# Replacements on a Nanobody Against a Tsi6 Domain-Containing Protein

The target is a Tsi6 domain-containing protein from *Agarivorans*. Residues are numbered sequentially along each chain shown.

Target sequence: MNYSKLSASSGLALVEFSKKNISSIEEAIYDSILAQLTFISDEAKQGRNPRTSLPKGKTFTYGVLASRNFASPEELKLKGLLDEVTSHLYPEDYQ

Starting nanobody, the first reference: DVQLQASGGGSVQAGGSLRLSCVASQNTFTFLVVGWYRQVPGSQRERVALIVLTELIYAGSVEGRFTISRDNAKNSIYLQMNNLKPEDSAVYYCRAINGNVYWGQGTQVTVSS

Here is the predicted structure of the unmutated complex.
Amino acid sequence: MNYSKLSASSGLALVEFSKKNISSIEEAIYDSILAQLTFISDEAKQGRNPRTSLPKGKTFTYGVLASRNFASPEELKLKGLLDEVTSHLYPEDYQ
Amino acid sequence: DVQLQASGGGSVQAGGSLRLSCVASQNTFTFLVVGWYRQVPGSQRERVALIVLTELIYAGSVEGRFTISRDNAKNSIYLQMNNLKPEDSAVYYCRAINGNVYWGQGTQVTVSS
Repeated sequence: MNYSKLSASSGLALVEFSKKNISSIEEAIYDSILAQLTFISDEAKQGRNPRTSLPKGKTFTYGVLASRNFASPEELKLKGLLDEVTSHLYPEDYQ
Repeated sequence: DVQLQASGGGSVQAGGSLRLSCVASQNTFTFLVVGWYRQVPGSQRERVALIVLTELIYAGSVEGRFTISRDNAKNSIYLQMNNLKPEDSAVYYCRAINGNVYWGQGTQVTVSS
């Protein structure tokens, strides 16, 4: 896992998501994605794998939340930032 | 569990200033996103000012008048509100995120003309 790339991609997603007005996406969905991004960013900055730092039985859901709720061109750009995070979080799935 | 206590609201005349404070029950250096939101009854809660990592983000309606800051040694987040307008009247909430989302209790700001 490249922790530098994971930290950079999750930090960028966090900033861009925080700029978005929450009026078009349900607040709970938006907050869940922000919470997951802050967790991933903090763990990556400490050189820890966010996947193994999760409580037993927990998984990241930001990808499913975005897939189900993002549709506008601006929202799809934000989803692209999450896809970049995923590529560094699950590098085995991207080779 | 983290608790946020917001204070500093009150009544002022237009053109006046207020300083809001939000004190966390734990140190705040792990909160990568902190900020202030406001809500008028019957409306959606709106973003006022955020600190995201090192970046400051303001709503257009408050830019140049409001300043967000944080003091991790005091576990505190601040909002300096200058040149207040009646349109700034709302309940103000602080929020902090560290893998979980935490909201403070609201503090009322009332600006009379």

Every structure here, and every effect on binding, is a model's reasonable guess and not a laboratory measurement.

## 1. F29->P

The first candidate carried one replacement in CDR1, F29->P. It is predicted to strengthen binding, so P29 joined the reference. Neither the old phenylalanine nor the new proline holds a steady contact with the target. The one recorded gain is elsewhere: the side chain of the binder's R47, in the framework, now also hydrogen-bonds to the backbone of the target's K20. How a change at position 29 would bring that about is not clear from the contacts.

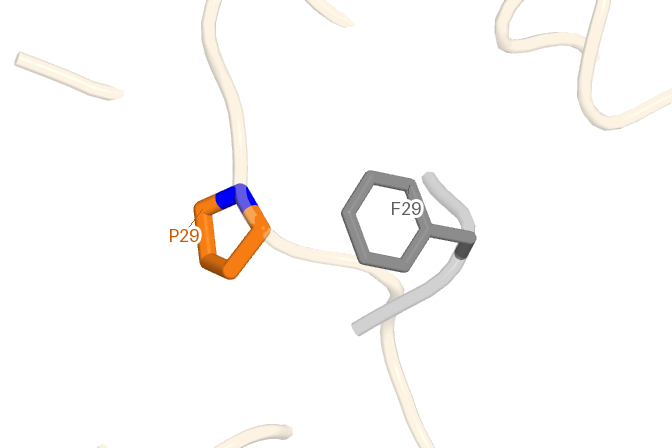
Close-up of F29->P, with the old side chain in gray, the new one in orange and the target in blue, though no target residue is close enough to be drawn. Only one of the repeated predictions is pictured each time, with dashes for its possible hydrogen bonds; the discussion ignores those that don't recur across predictions.

## 2. I57->N with N100->L

This candidate paired I57->N in CDR2 with N100->L in CDR3. It is predicted to weaken binding greatly, and the reference was kept. I57 had lain against the target's S18 and K19, whereas N57 only grazes them. Asparagine is more polar than isoleucine and probably makes a poorer packing surface. Position 100 has slight contact with the target's A35 either way, but the pair was not separated.

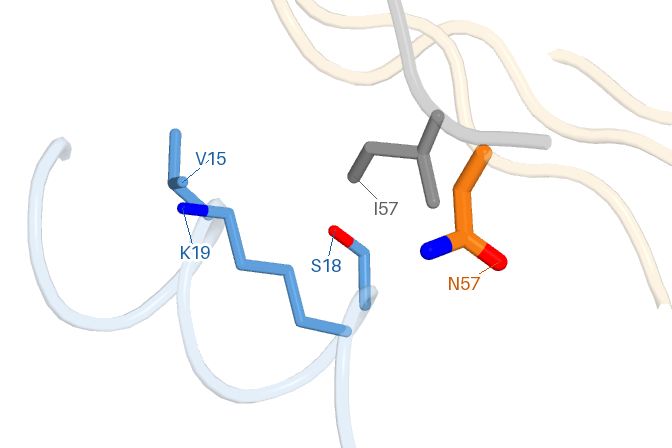
Close-up of I57->N near the target's V15, S18 and K19.

## 3. L53->G with I57->T

Two CDR2 residues changed together here: L53->G and I57->T. The candidate underperforms the reference in silico by a wide margin, and neither replacement was kept. In the reference, L53 rests on the target's G11 and L14, and I57 on S18 and K19. The model gave no trustworthy placement for the new residues. Both replacements remove greasy surface, which may be the cause, though their shares cannot be told apart.

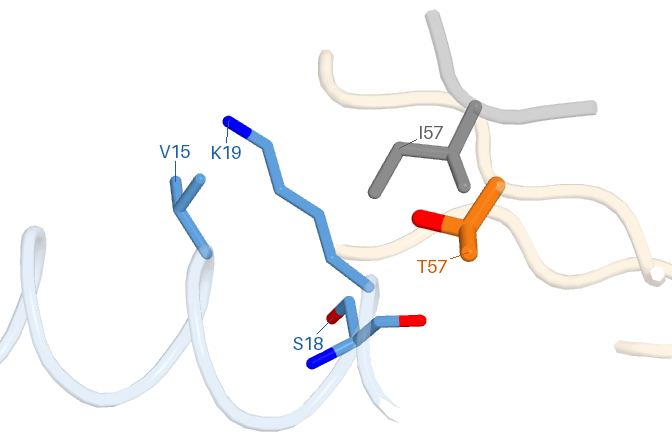
Close-up of I57->T near the target's V15, S18 and K19.

## 4. V33->S

A single CDR1 replacement, V33->S, made up this candidate. It is predicted to weaken binding sharply, and V33 stayed in the reference. The valine had only light contact with the target's L14 and T38, and the serine has no steady contact at all. Two hydrogen bonds elsewhere also disappeared: from R47 to the backbone of the target's K20, and from the backbone of G99 to T38. Serine is smaller and more polar, so it probably suits a spot beside L14 less well.

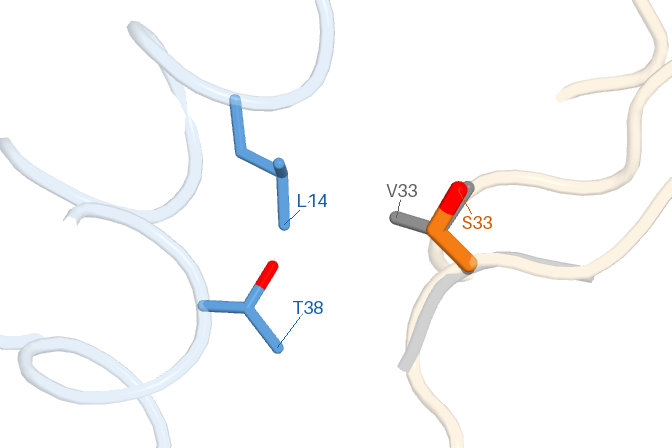
Close-up of V33->S near the target's L14 and T38.

## 5. T30->R with V33->Y

Both replacements in this candidate sit in CDR1: T30->R and V33->Y. Together they are predicted to strengthen binding, and both were carried forward. T30 had no steady contact, while R30 forms a salt bridge with the target's D42. Y33 lies against S18 and L34, where V33 had made only light contact with L14 and T38, and the binder's L32 now also packs against S41. An added positive charge facing an acid and a larger aromatic surface are both plausible reasons, but the credit cannot be divided.

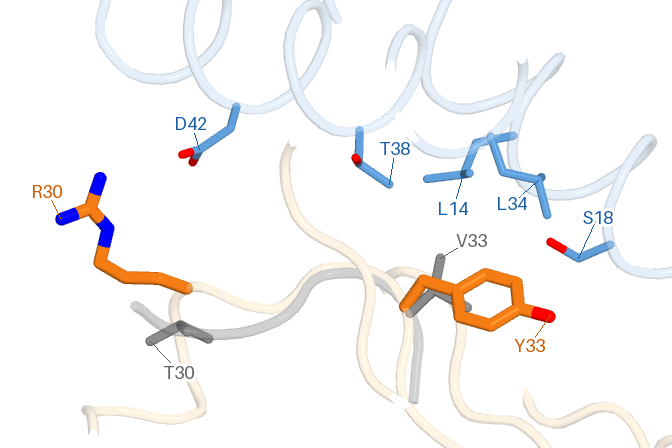
Close-up of T30->R and V33->Y near the target's L14, S18, L34, T38 and D42.

## 6. L50->M with V101->T

Here L50->M in CDR2 was combined with V101->T in CDR3. The predicted loss of binding is large, and the reference did not change. M50 actually gained contact with the target's S18, and the binder's R47 gained contact with the target's Y30. Against that, T101 has only slight contact with D31 and A35, where V101 had packed against D31, and Y33 lost its hold on S18. This mixture of gains and losses does not clearly account for so large a drop.

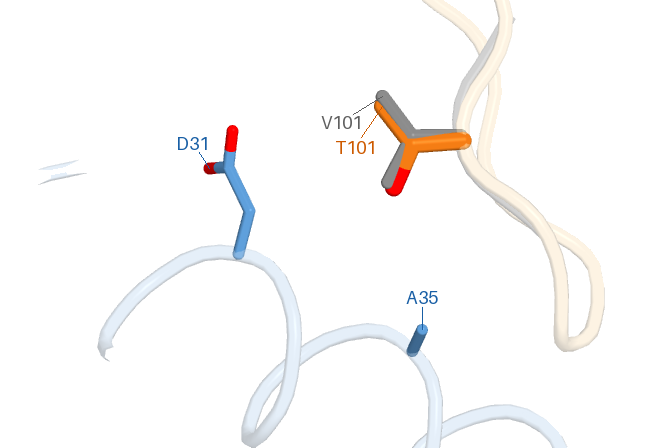
Close-up of V101->T near the target's D31 and A35.

## 7. I57->Y with N100->M

I57->Y in CDR2 and N100->M in CDR3 formed the next candidate. It is predicted to weaken binding plainly, though less severely than the other replacements tried so far at position 57, and it was set aside. Y57 still packs against the target's K19 but no longer against S18, while M100 touches A35 as slightly as N100 did. The bulkier, more polar tyrosine may fit less well than isoleucine, but the pair leaves that open.

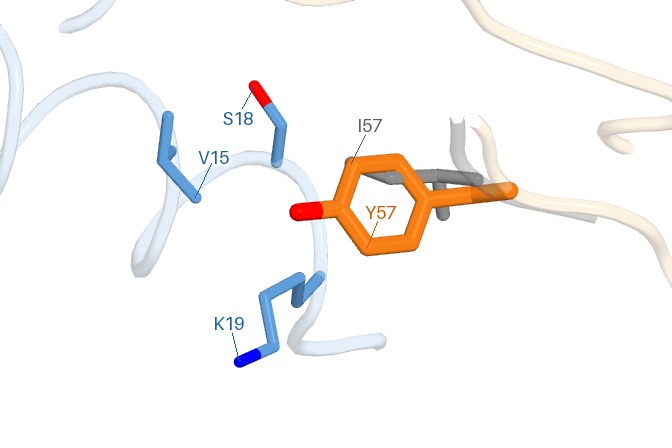
Close-up of I57->Y near the target's V15, S18 and K19.

## 8. R30->Y with V52->I

This candidate joined R30->Y in CDR1 to V52->I in CDR2. It falls far behind the reference in silico, so R30 and V52 remained. R30 had been paired with the target's D42, and V52 had packed against L14, V15 and S18. Neither new residue could be placed with confidence. Tyrosine lacks the positive charge that faced D42, which may have contributed. Whether the slightly larger isoleucine also did harm is unknown.

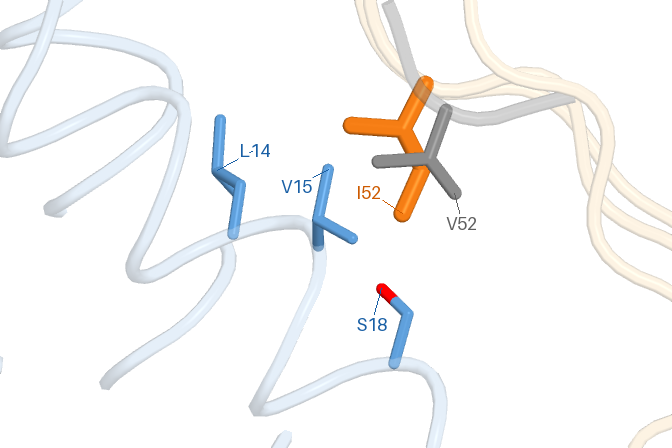
Close-up of V52->I near the target's L14, V15 and S18.

## 9. N98->Y with G99->P

Two neighbors in CDR3 were replaced: N98->Y and G99->P. Binding is predicted to weaken severely, and both original residues stayed. Y98 on its own looks productive, with a hydrogen bond to the target's D42 and packing against it. P99 packs against F39, but the backbone hydrogen bond from G99 to T38 is gone, as are the contacts of L32 with S41 and Y33 with S18. Proline is much more rigid than glycine, which may have upset the loop.

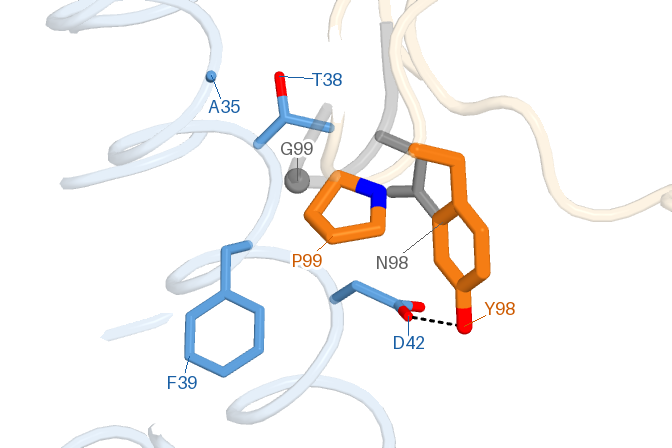
Close-up of N98->Y and G99->P near the target's A35, T38, F39 and D42.

## 10. L32->Y with R95->S

The replacements were L32->Y in CDR1 and R95->S in CDR3. This candidate is predicted to bind much more weakly than the reference, which stood. L32 packs against the target's T38, S41 and D42, and R95 forms a salt bridge with D31. The model was unsure where either new side chain goes. Serine carries no charge to pair with D31, a likely part of the loss, but the tyrosine may share the blame.

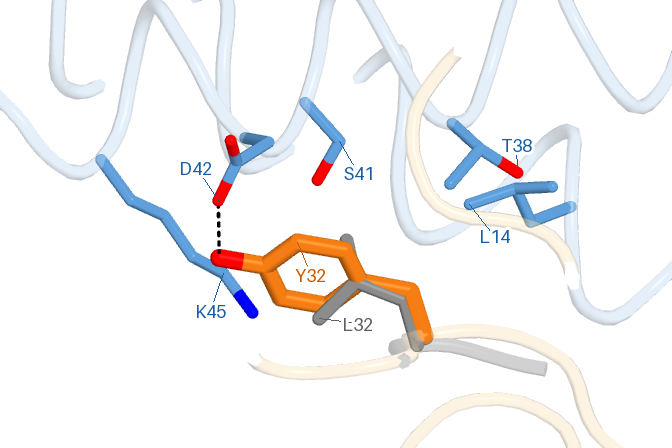
Close-up of L32->Y near the target's L14, T38, S41, D42 and K45.

## 11. I97->F with N100->G

Both changes here fell in CDR3: I97->F and N100->G. The candidate is predicted to weaken binding heavily and was not adopted. I97 nestles against the target's L34, A35 and T38, while N100 has only a faint contact with A35. No reliable position emerged for either new residue. Phenylalanine is also greasy, so its greater size, not its polarity, is the likelier problem at position 97, if that replacement was responsible.

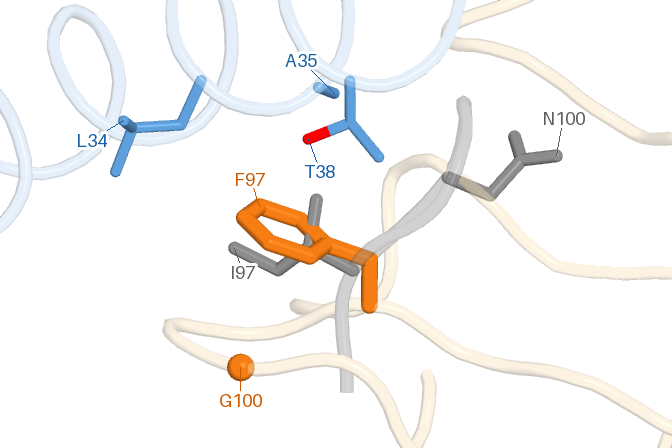
Close-up of I97->F and N100->G near the target's L34, A35 and T38.

## 12. R95->S with N100->P

R95->S returned in this candidate, now with N100->P, also in CDR3. It underperforms the reference in silico by a large margin, leaving R95 and N100 in place. The reference's salt bridge between R95 and the target's D31 has no dependable counterpart in the new model. Loss of the positive charge fits the result, as it did when serine was tried here before, although proline at 100 could also have disturbed the loop.

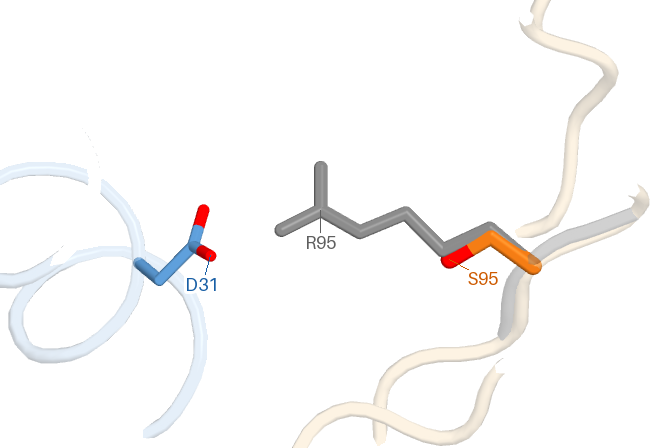
Close-up of R95->S near the target's D31, with the variant laid onto the earlier design's pose.

## 13. R95->K with N98->L

This candidate combined R95->K and N98->L, both in CDR3. It outperforms the reference in silico, and both replacements were carried forward. K95 keeps the salt bridge with the target's D31, as expected of another positively charged residue. L98 packs against T38 and D42, which N98 had met only lightly. The added greasy contact may explain the gain, but the two changes were not tested apart.

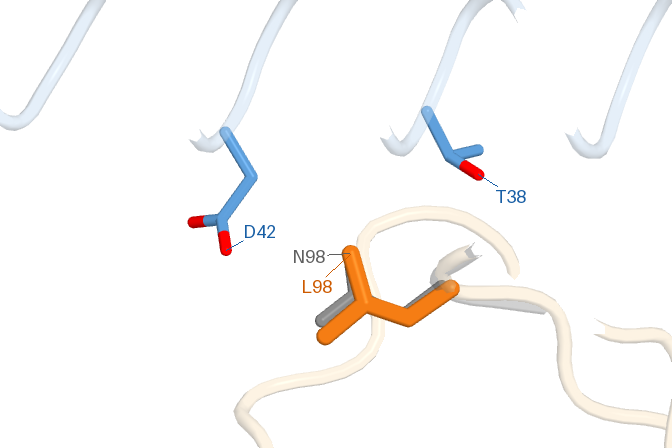
Close-up of N98->L near the target's T38 and D42.

## 14. K95->D

One CDR3 residue changed: K95->D. The predicted loss of binding is large, and K95 was kept. The lysine's salt bridge with the target's D31 gave way to an uncertain placement. Aspartate would set a negative charge near another negative charge, so repulsion is a reasonable explanation, and here no second replacement clouds it.

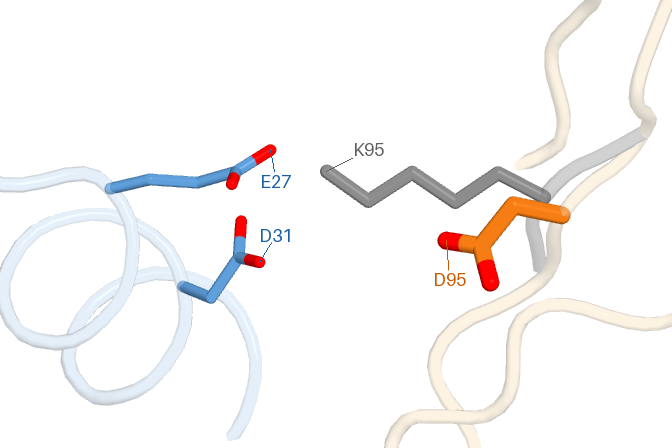
Close-up of K95->D near the target's E27 and D31, with the variant laid onto the earlier design's pose.

## 15. L53->F with I97->W

L53->F in CDR2 was paired with I97->W in CDR3. The candidate is predicted to weaken binding markedly, and the reference was unchanged. L53 packs against the target's G11 and L14, and I97 against L34, A35 and T38. Neither aromatic replacement was placed convincingly. Both are larger than the residues they replaced, so crowding is possible at either site.

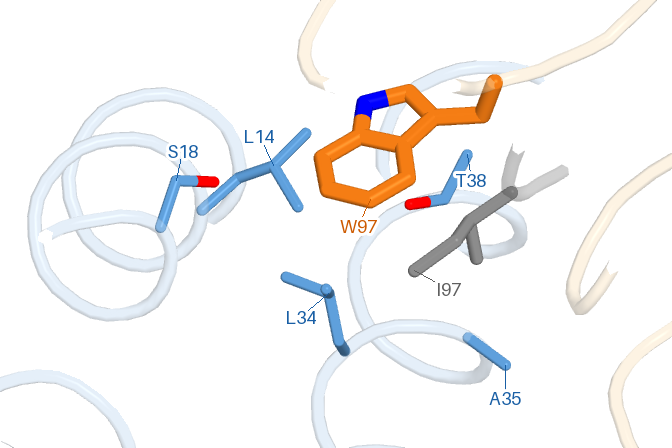
Close-up of I97->W near the target's L14, S18, L34, A35 and T38.

## 16. I57->W with I97->W

This candidate put tryptophan at two positions, I57->W in CDR2 and I97->W in CDR3. It trails the reference badly in silico, and both isoleucines stayed. They pack against the target's S18 and K19 (I57) and L34, A35 and T38 (I97), whereas the tryptophans had no settled position in the model. Excess bulk is again a plausible cause, with the shares unresolved.

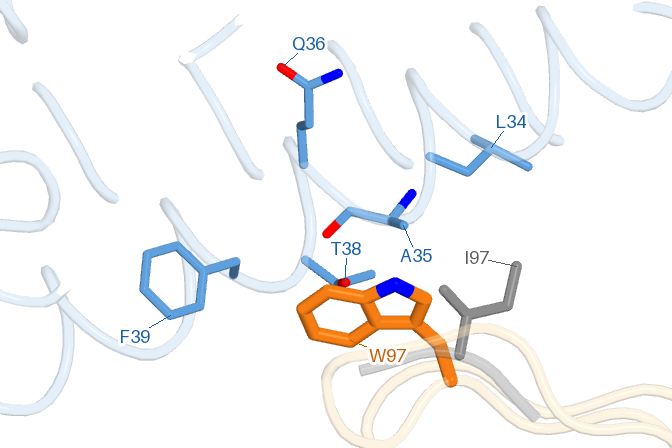
Close-up of I97->W near the target's L34, A35, Q36, T38 and F39, with the variant laid onto the earlier design's pose.

## The Final Design

The best design is the reference left standing after candidate 13. It carries P29, R30, Y33, K95 and L98, and its predicted binding is far stronger than the starting nanobody's.

Final sequence: DVQLQASGGGSVQAGGSLRLSCVASQNTPRFLYVGWYRQVPGSQRERVALIVLTELIYAGSVEGRFTISRDNAKNSIYLQMNNLKPEDSAVYYCKAILGNVYWGQGTQVTVSS

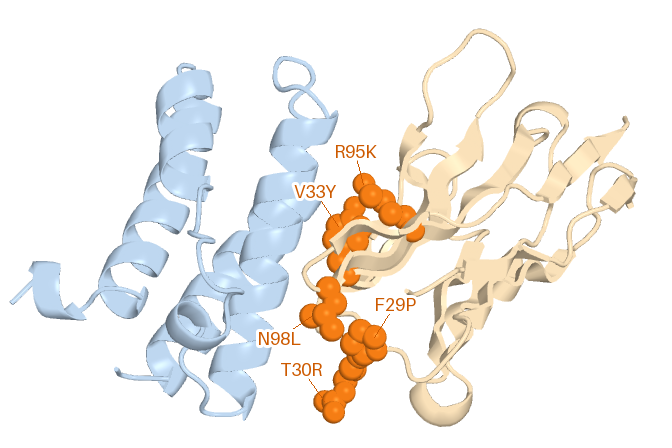
The whole final complex, with the target in pale blue, the binder in pale orange and the side chains that differ from the start as orange spheres.

## What This Target Wants from a Binder

The predictions favor a positive charge at position 95, facing the target's D31. Lysine and arginine both make the salt bridge, aspartate alone was sharply worse, and serine appeared only in losing pairs.

They also favor greasy side chains of moderate size. I97 sits against L34, A35 and T38, I57 against S18 and K19, and L53 against G11 and L14. Polar, very small or bulky aromatic replacements at these positions all came in losing candidates, though always with a partner. L32 and V52 also look worth keeping, on thinner evidence.

At position 33, serine alone was harmful, while tyrosine arrived with a gain shared with R30. That arginine first paired with D42, but the final model lists no such contact, so its role is uncertain. L98 packs against T38 and D42, and its gain was shared with K95. G99 is best left as glycine, since its backbone bonds to T38 and the one candidate with proline there did badly.

Two cautions remain. P29 helped without touching the target, so contacts alone do not explain everything. Position 100 barely meets the target, and its replacements were never tested alone, so they teach little.